The target is a cupin type-2 domain-containing protein. The site bound in the models spans strands, loops and a little helix, and offers a nanobody both nonpolar side chains and acidic glutamates.

Target sequence: MVWGFFISVGILYIFVRQYYVMNLSDIPSKEIMPGYHGKLVHSENMSIAFWTVEEGAEVPEHSHMNEQIMHIRQGRFEFTLDGNTKIYEANDIVIIPPHSPHSGKALTPCKLIDVFSPVREAYR

Starting nanobody: EVQLVESGGGLVQPGRSLTLSCAASGFPVDSYITGWYRQAPGKQRELVAAILASITRYADSVKGRFTISRDNAKNSIYLQMNSLRPEDTALYYCAARDFVTGERYWGQGTQVTVSS

The predicted pose of the binder on its target:
């Protein structure tokens, strides 16, 4: 009886926890815009995008209400924030305040991680 | 107000060429994801070609035969369709997507019929 009790409690605990766990390899990639292939995760208050970006792909100047953090994992990414243009490389991190105009262009194939708060609804 | 107006559809013989045009108003074409979709009778609407900035995308079934282009001065996008086949017969829609909001816009469509 004691052994059966622990098994039942263990099973319930597993059910409660599992829907919050993901593995990136299980998330399908989707071309959100030409040249931007993303694995997207949305929580209640945040979005994260794991980008594979083709050489030459661009995003025009825009702004959004979301605060954004961009991490360059790989490649050379030309990025303009509030009129200031720089070339970013591996392990550069850029904080993009809400409503800040920004644009970007991959000078090489790039891998980026973007984090947004609140959720980036346009990527759902 | 966003508007998209297609033109250039028609009846053509297999192997011939056709150019579709889309005049856009209410937004600059270089600031949206723009492109062409098609819908054959009884089928789902499918992407044919898209363009954003300098990057283009094509459905596998049209690669090498169709070319999308953009003319910012005329605020227009084009689809050059070469080597047309009967399976290209469809209603062709010009489309735009605001990549900031995700909102999508559609034209009324122009019919392309490829038949002997």
């Amino acid at each position: 009886m004691v052994w059966g009790f622990f098994i039942s409690v263990g099973i319930l605990y597993i059910f409660v926890r599992q829907y919050y766990v993901m593995n990136l390899s299980d998330i399908p990639s989707k071309e959100i815009m030409p040249g931007y292939h993303g694995k997207l995760v949305h929580s209640e208050n945040m979005s994260i995008a794991f980008w594979t970006v083709e050489e030459g792909a661009e995003v025009p100047e825009h702004s959004h209400m979301n605060e954004q953090i961009m991490h360059i994992r790989q490649g050379r990414f030309e990025f303009t924030l509030d009129g200031n243009t720089k070339i970013y490389e591996a392990n550069d991190i850029v904080i993009i305040p809400p409503h800040s105009p920004h644009s970007g262009k991959a000078l090489t194939p790039c891998k980026l991680i973007d984090v947004f708060s609140p959720v980036r609804e346009a990527y759902r | 107000e966003v508007q998209l107006v297609e033109s250039g559809g028609g009846l053509v013989q297999p192997g011939r060429s056709l150019t579709l045009s889309c005049a856009a108003s209410g937004f600059p074409v270089d600031s949206y994801i723009t492109g062409w979709y098609r819908q054959a009778p009884g089928k789902q609407r499918e992407l044919v070609a898209a363009i954003l900035a300098s990057i283009t995308r094509y459905a596998d079934s049209v690669k090498g035969r169709f070319t999308i282009s953009r003319d910012n001065a005329k605020n227009s996008i084009y689809l050059q369709m070469n080597s047309l086949r009967p399976e290209d017969t469809a209603l062709y829609y010009c489309a735009a997507r605001d990549f900031v909001t995700g909102e999508r816009y559609w034209g009324q469509g122009t019919q392309v019929t490829v038949s002997s």

All structures and binding outcomes here come from computation, and none is measured. Residues are numbered sequentially along each chain, not by an antibody scheme. Each trial is compared with the template, meaning the best design so far, which at first is the starting nanobody.

## Trial 1: F99N

After the F99N change, does binding to the target go down? Yes, predicted binding falls sharply. In CDR3, Phe99 rests against target Val59, Pro60 and His62, and its backbone hydrogen-bonds to target Arg120. The variant has no reliable pose, probably because small, polar asparagine cannot cover this largely nonpolar patch.

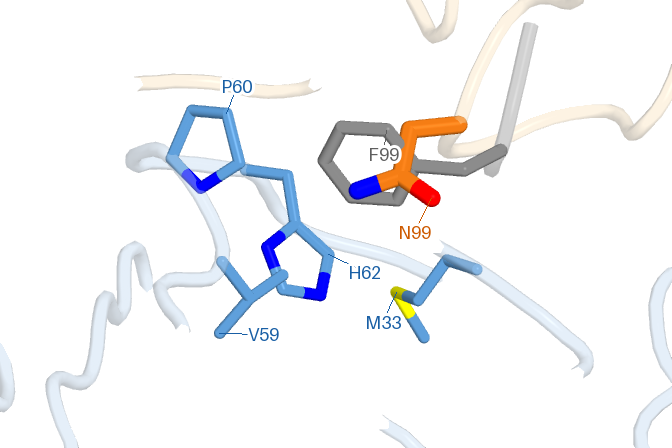
F99N is overlaid on the template's pose, with the old side chain gray, the new one orange, and target Met33, Val59, Pro60 and His62 blue. Only one of the repeated predictions is pictured each time, with dashes for its possible hydrogen bonds; the text goes by what most predictions agree on, which may be fewer bonds.

## Trial 2: R57N

If the R57N variant were made, would it lose grip? Yes, its modelled grip loosens greatly. Arg57 in CDR2 lies against target Glu31 and Pro34 and forms salt bridges with Glu31 and Glu54. Short, neutral asparagine cannot make those bridges, which may be why no convincing complex emerges.

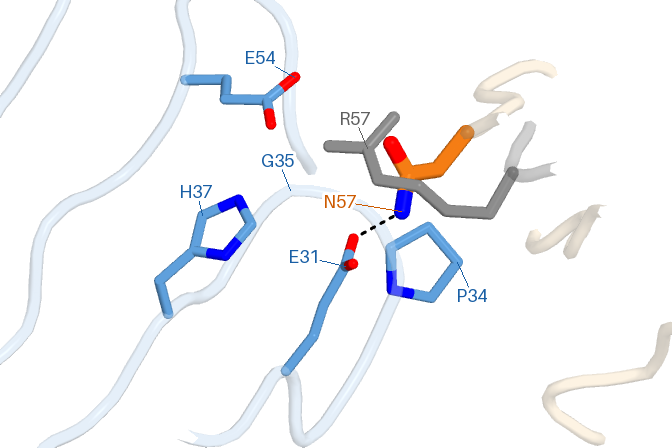
R57N is shown with target Glu31, Pro34 and Glu54.

## Trial 3: R57K

What does R57K mean for binding? Predicted binding is essentially unaltered, so the template stays. Lysine keeps the packing and both salt bridges, suggesting that a positive charge on a long side chain is what matters. Elsewhere, binder Ser54 gains a hydrogen bond to target Glu58, and binder Phe99 reaches target Met33.

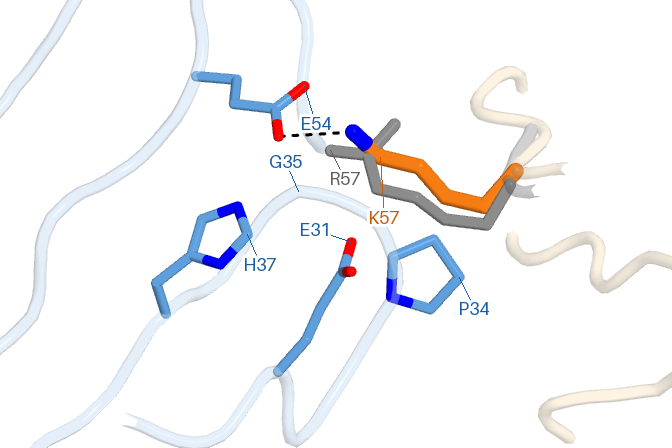
R57K appears beside target Glu31, Pro34 and Glu54.

## Trial 4: F99M

Does binding drop after F99M? No, it is predicted to stay level, and the change is not kept. Methionine preserves phenylalanine's contacts, so a large nonpolar side chain seems sufficient without a ring. Binder Ser54 also bonds to target Glu58, and binder Val100 meets target His64.

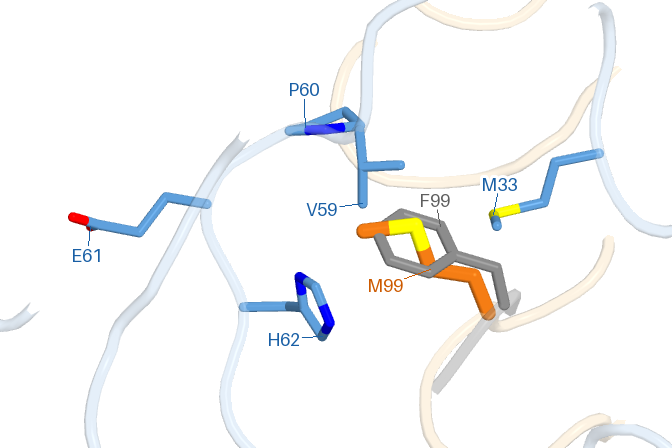
F99M is shown with target Val59, Pro60 and His62.

## Trial 5: S54Y

Would an S54Y variant lose its hold? Yes, its computed hold loosens. Ser54 in CDR2 hydrogen-bonds to the backbone of target Gly56. With tyrosine the pose is uncertain; the bulky ring may place its hydroxyl too far out to make that bond.

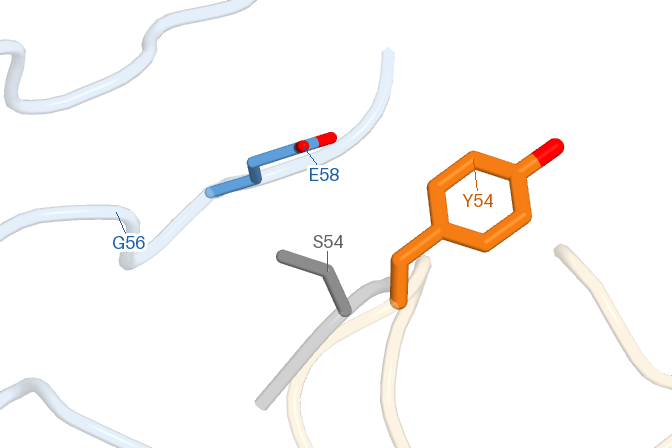
S54Y appears with target Gly56 and Glu58.

## Trial 6: D30I

How does D30I affect binding? Modelled binding is about the same. Asp30 in CDR1 only grazes target Pro60, as does isoleucine, so neither seems to contribute much. The template keeps aspartate.

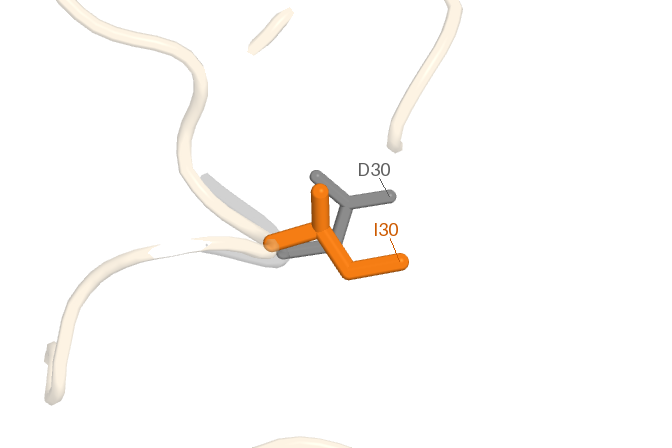
D30I is shown with no target residue near enough to draw.

## Trial 7: S54D+R97A

After S54D+R97A, does binding go down? Yes, predicted binding drops steeply, and the nanobody cannot be placed with confidence. In the template, Ser54 bonds to the backbone of target Gly56, and Arg97 in CDR3 to the backbones of target Ile32 and Ala122. Both donor side chains are replaced at once, so neither change can be blamed alone.

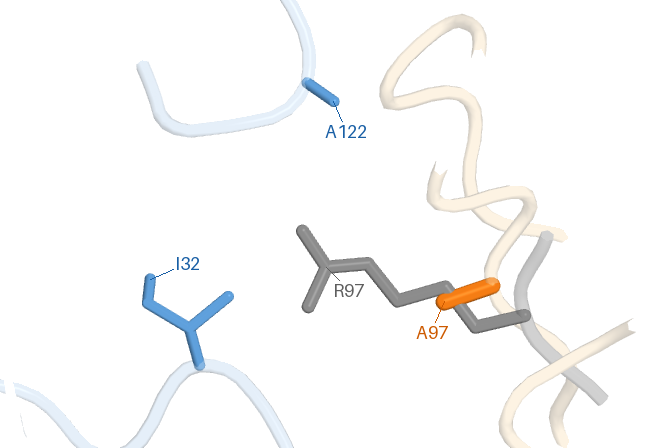
R97A is shown with target Ile32 and Ala122.

## Trial 8: R57Y

If R57Y were made, would the nanobody lose grip? Yes, its expected grip is far looser, with no dependable pose. Tyrosine offers bulk but no charge to pair with target Glu31 and Glu54, so size apparently cannot replace the salt bridges.

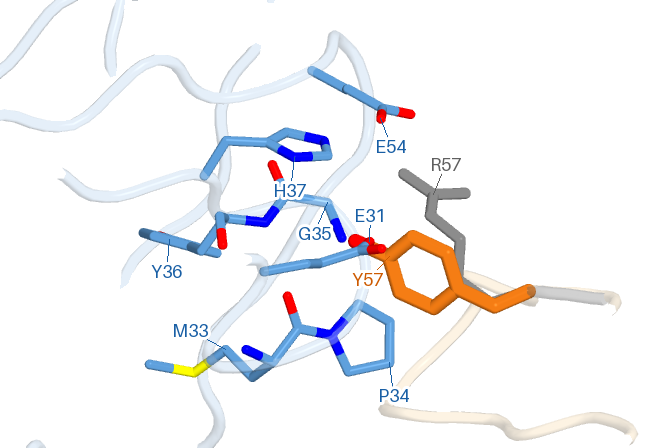
R57Y is overlaid on the template's pose near target Glu31, Pro34 and Glu54.

## Trial 9: T101G

What is the consequence of T101G? Predicted binding is reduced. Thr101 in CDR3 only brushes target Ala122, and the variant's placement is unclear, so contacts do not explain the loss. Glycine might make the loop carrying binder Phe99 and Val100 too flexible.

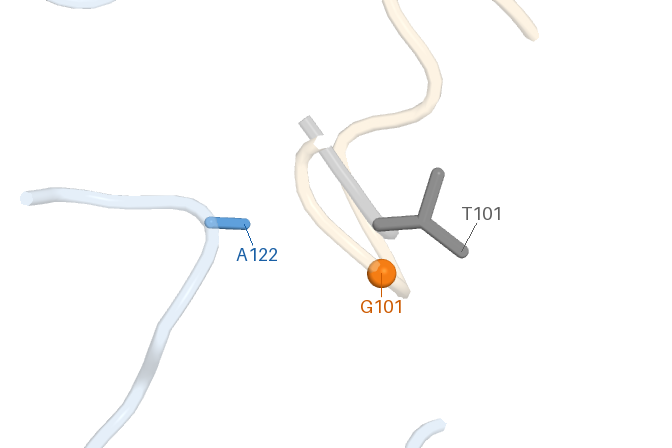
T101G appears beside target Ala122.

## Trial 10: S31D

Does binding fall after S31D? Yes, computed binding goes down, and no trustworthy pose remains. Ser31 in CDR1 has no lasting target contact to lose. One possibility is that added negative charge is unwelcome near this acidic site.

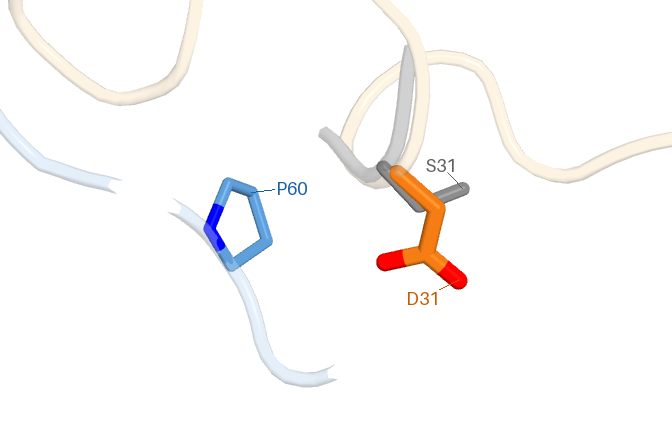
S31D is shown with target Pro60.

## Trial 11: I55M

Would the I55M variant lose grip? No, its predicted grip tightens, and it becomes the template. Met55 in CDR2 touches target Pro34, Gly56 and Ala57, just as isoleucine does. Binder Ser54 gains a hydrogen bond to target Glu58, while binder Ile33 loses its packing against target Pro34. The flexible, unbranched methionine may fit the same surface more comfortably.

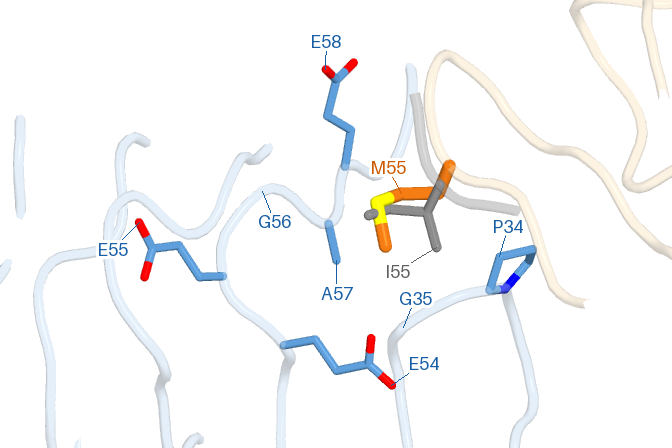
I55M appears with target Pro34, Gly56, Ala57 and Glu58.

## Trial 12: I33V

What does I33V do to binding? Modelled binding is roughly unchanged, and the template stands. In CDR1, Ile33 leans on target Met33, whereas the smaller valine leans on target Pro34, apparently an even trade of nonpolar contacts.

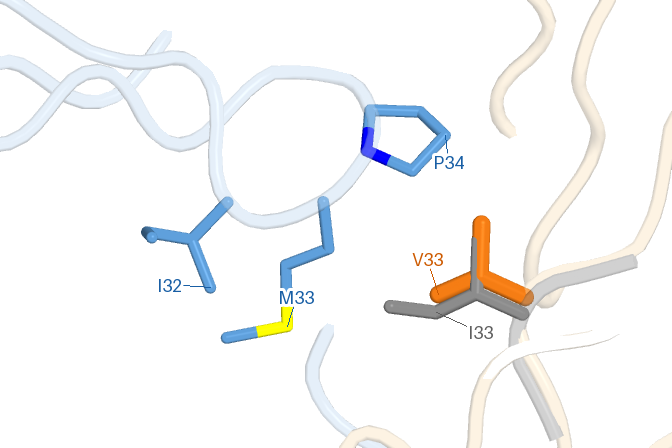
I33V is shown with target Ile32, Met33 and Pro34.

## Trial 13: M55S+F99Y

After M55S+F99Y, does binding decline? Yes, predicted binding declines greatly, leaving no credible pose. Serine offers less surface than binder Met55 to target Pro34, Gly56 and Ala57, while tyrosine adds a hydroxyl where binder Phe99 meets target Val59, Pro60 and His62. Either change, or both, could be responsible.

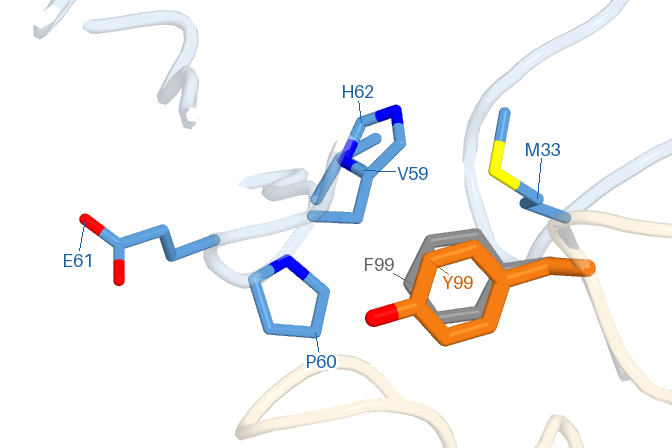
F99Y appears with target Val59, Pro60 and His62.

## Trial 14: R104E

If R104E were made, would the hold weaken? No, the computed hold stays about the same, and the change is set aside. Neither Arg104 in CDR3 nor its replacement touches the target consistently, which probably explains why the charge reversal is tolerated.

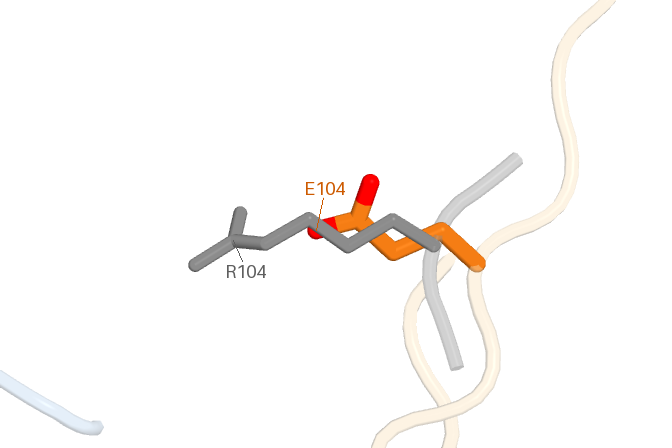
R104E is shown with no target residue within drawing range.

## Trial 15: R57H

How does binding respond to R57H? Predicted binding is greatly reduced, and the pose becomes unreliable. Binder Arg57 pairs with target Glu31 and Glu54. Histidine is shorter and mostly uncharged at neutral pH, so it likely sustains neither salt bridge.

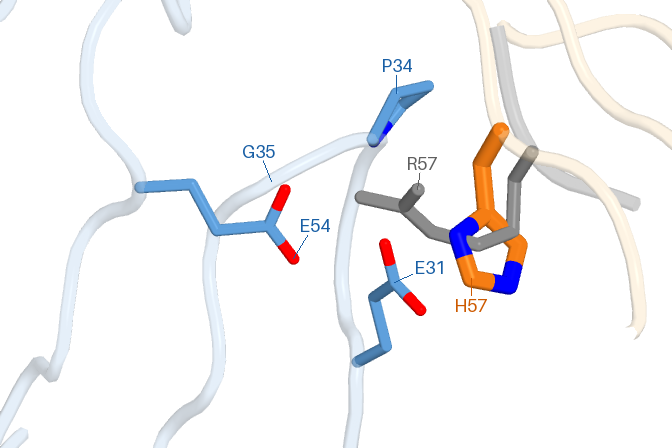
R57H appears beside target Glu31, Pro34 and Glu54.

## Trial 16: I33V+R97F

Does binding go down after I33V+R97F? No, predicted binding rises sharply instead, and both changes enter the template. Binder Val33 touches target Met33 and Pro34, where isoleucine touches only Met33, and binder Phe99 also gains target Met33. Binder Phe97 gives up arginine's hydrogen bond to the backbone of target Ile32 and merely skims Ile32 and Ala122.

Since I33V alone makes little difference, the gain seems to need R97F, by itself or together with valine. The ring's faint contacts do not explain so large an effect.

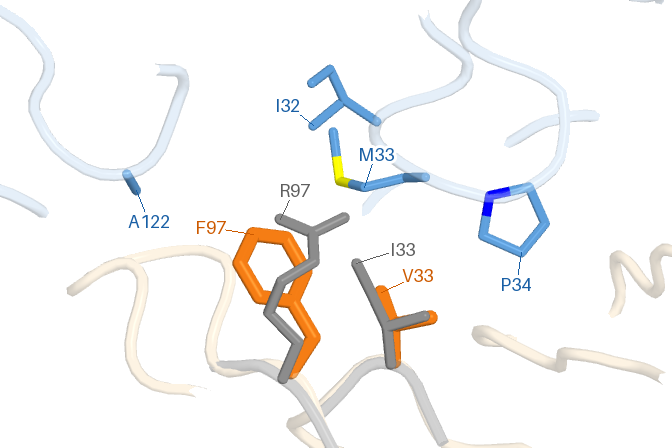
I33V+R97F is shown with target Ile32, Met33, Pro34 and Ala122.

## Trial 17: R57K

Would R57K loosen the grip of this template? No, the modelled grip tightens, and the change is carried forward. Lys57 keeps the salt bridges to target Glu31 and Glu54 and adds packing against target Pro34, although binder Ser54 loses its bond to target Glu58. The same change is neutral in trial 3, perhaps because arginine there already touches Pro34.

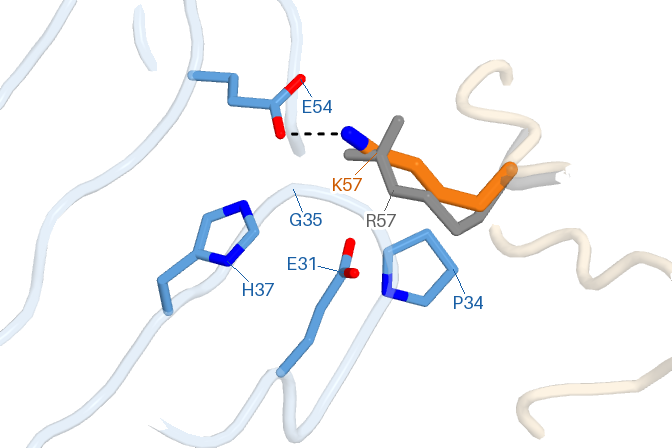
R57K is shown with target Glu31, Pro34 and Glu54.

## Trial 18: A50L

What does A50L mean for binding? Predicted binding is much reduced, so alanine stays. At this CDR2 position, both residues make only glancing contact with target Pro34. Binder Ser54 and Met55 even regain contacts with target Glu58 and Gly56, respectively, so the contacts do not account for the loss. Leucine may crowd neighbouring binder side chains.

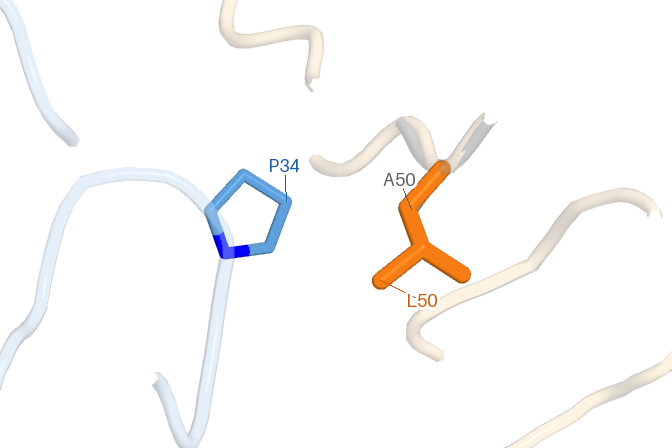
A50L appears beside target Pro34.

## What the target wants

Which design comes out best? The template from trial 17, carrying I33V+I55M+R57K+R97F, is predicted to bind far better than the start and has a confidently modelled interface.

Final nanobody: EVQLVESGGGLVQPGRSLTLSCAASGFPVDSYVTGWYRQAPGKQRELVAAILASMTKYADSVKGRFTISRDNAKNSIYLQMNSLRPEDTALYYCAAFDFVTGERYWGQGTQVTVSS

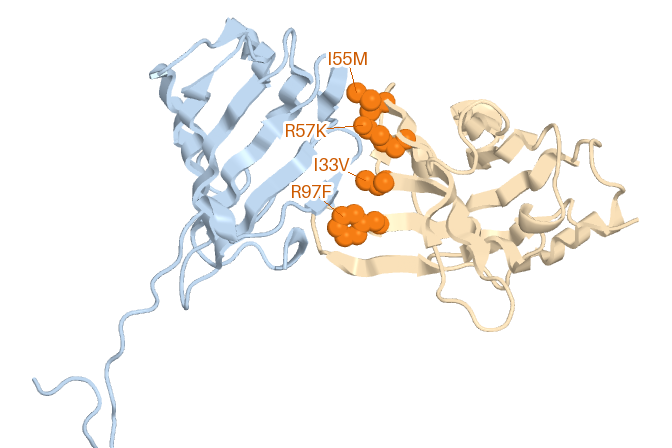
The final complex shows the target in pale blue and the binder in pale orange, with side chains that differ from the start as orange spheres.

What do the predictions favor? They favor a long, positive side chain at binder position 57, facing target Glu31 and Glu54, with lysine matching or beating arginine. Position 99 suits a large nonpolar residue, phenylalanine or methionine, against target Val59, Pro60 and His62.

Around these, binder Val33, Leu52 and Met55 gather on target Pro34, binder Ala53 rests on target Glu58, and the backbones of binder Phe99 and Val100 bond to target Arg120. Phenylalanine at binder position 97 is favored in company with Val33, while positions 30 and 104 tolerate the changes tried.

On the binder, the predictions argue against losing the charge at 57, placing a small polar residue at 99, adding bulk at 50 or 54, and using aspartate at 31 or glycine at 101.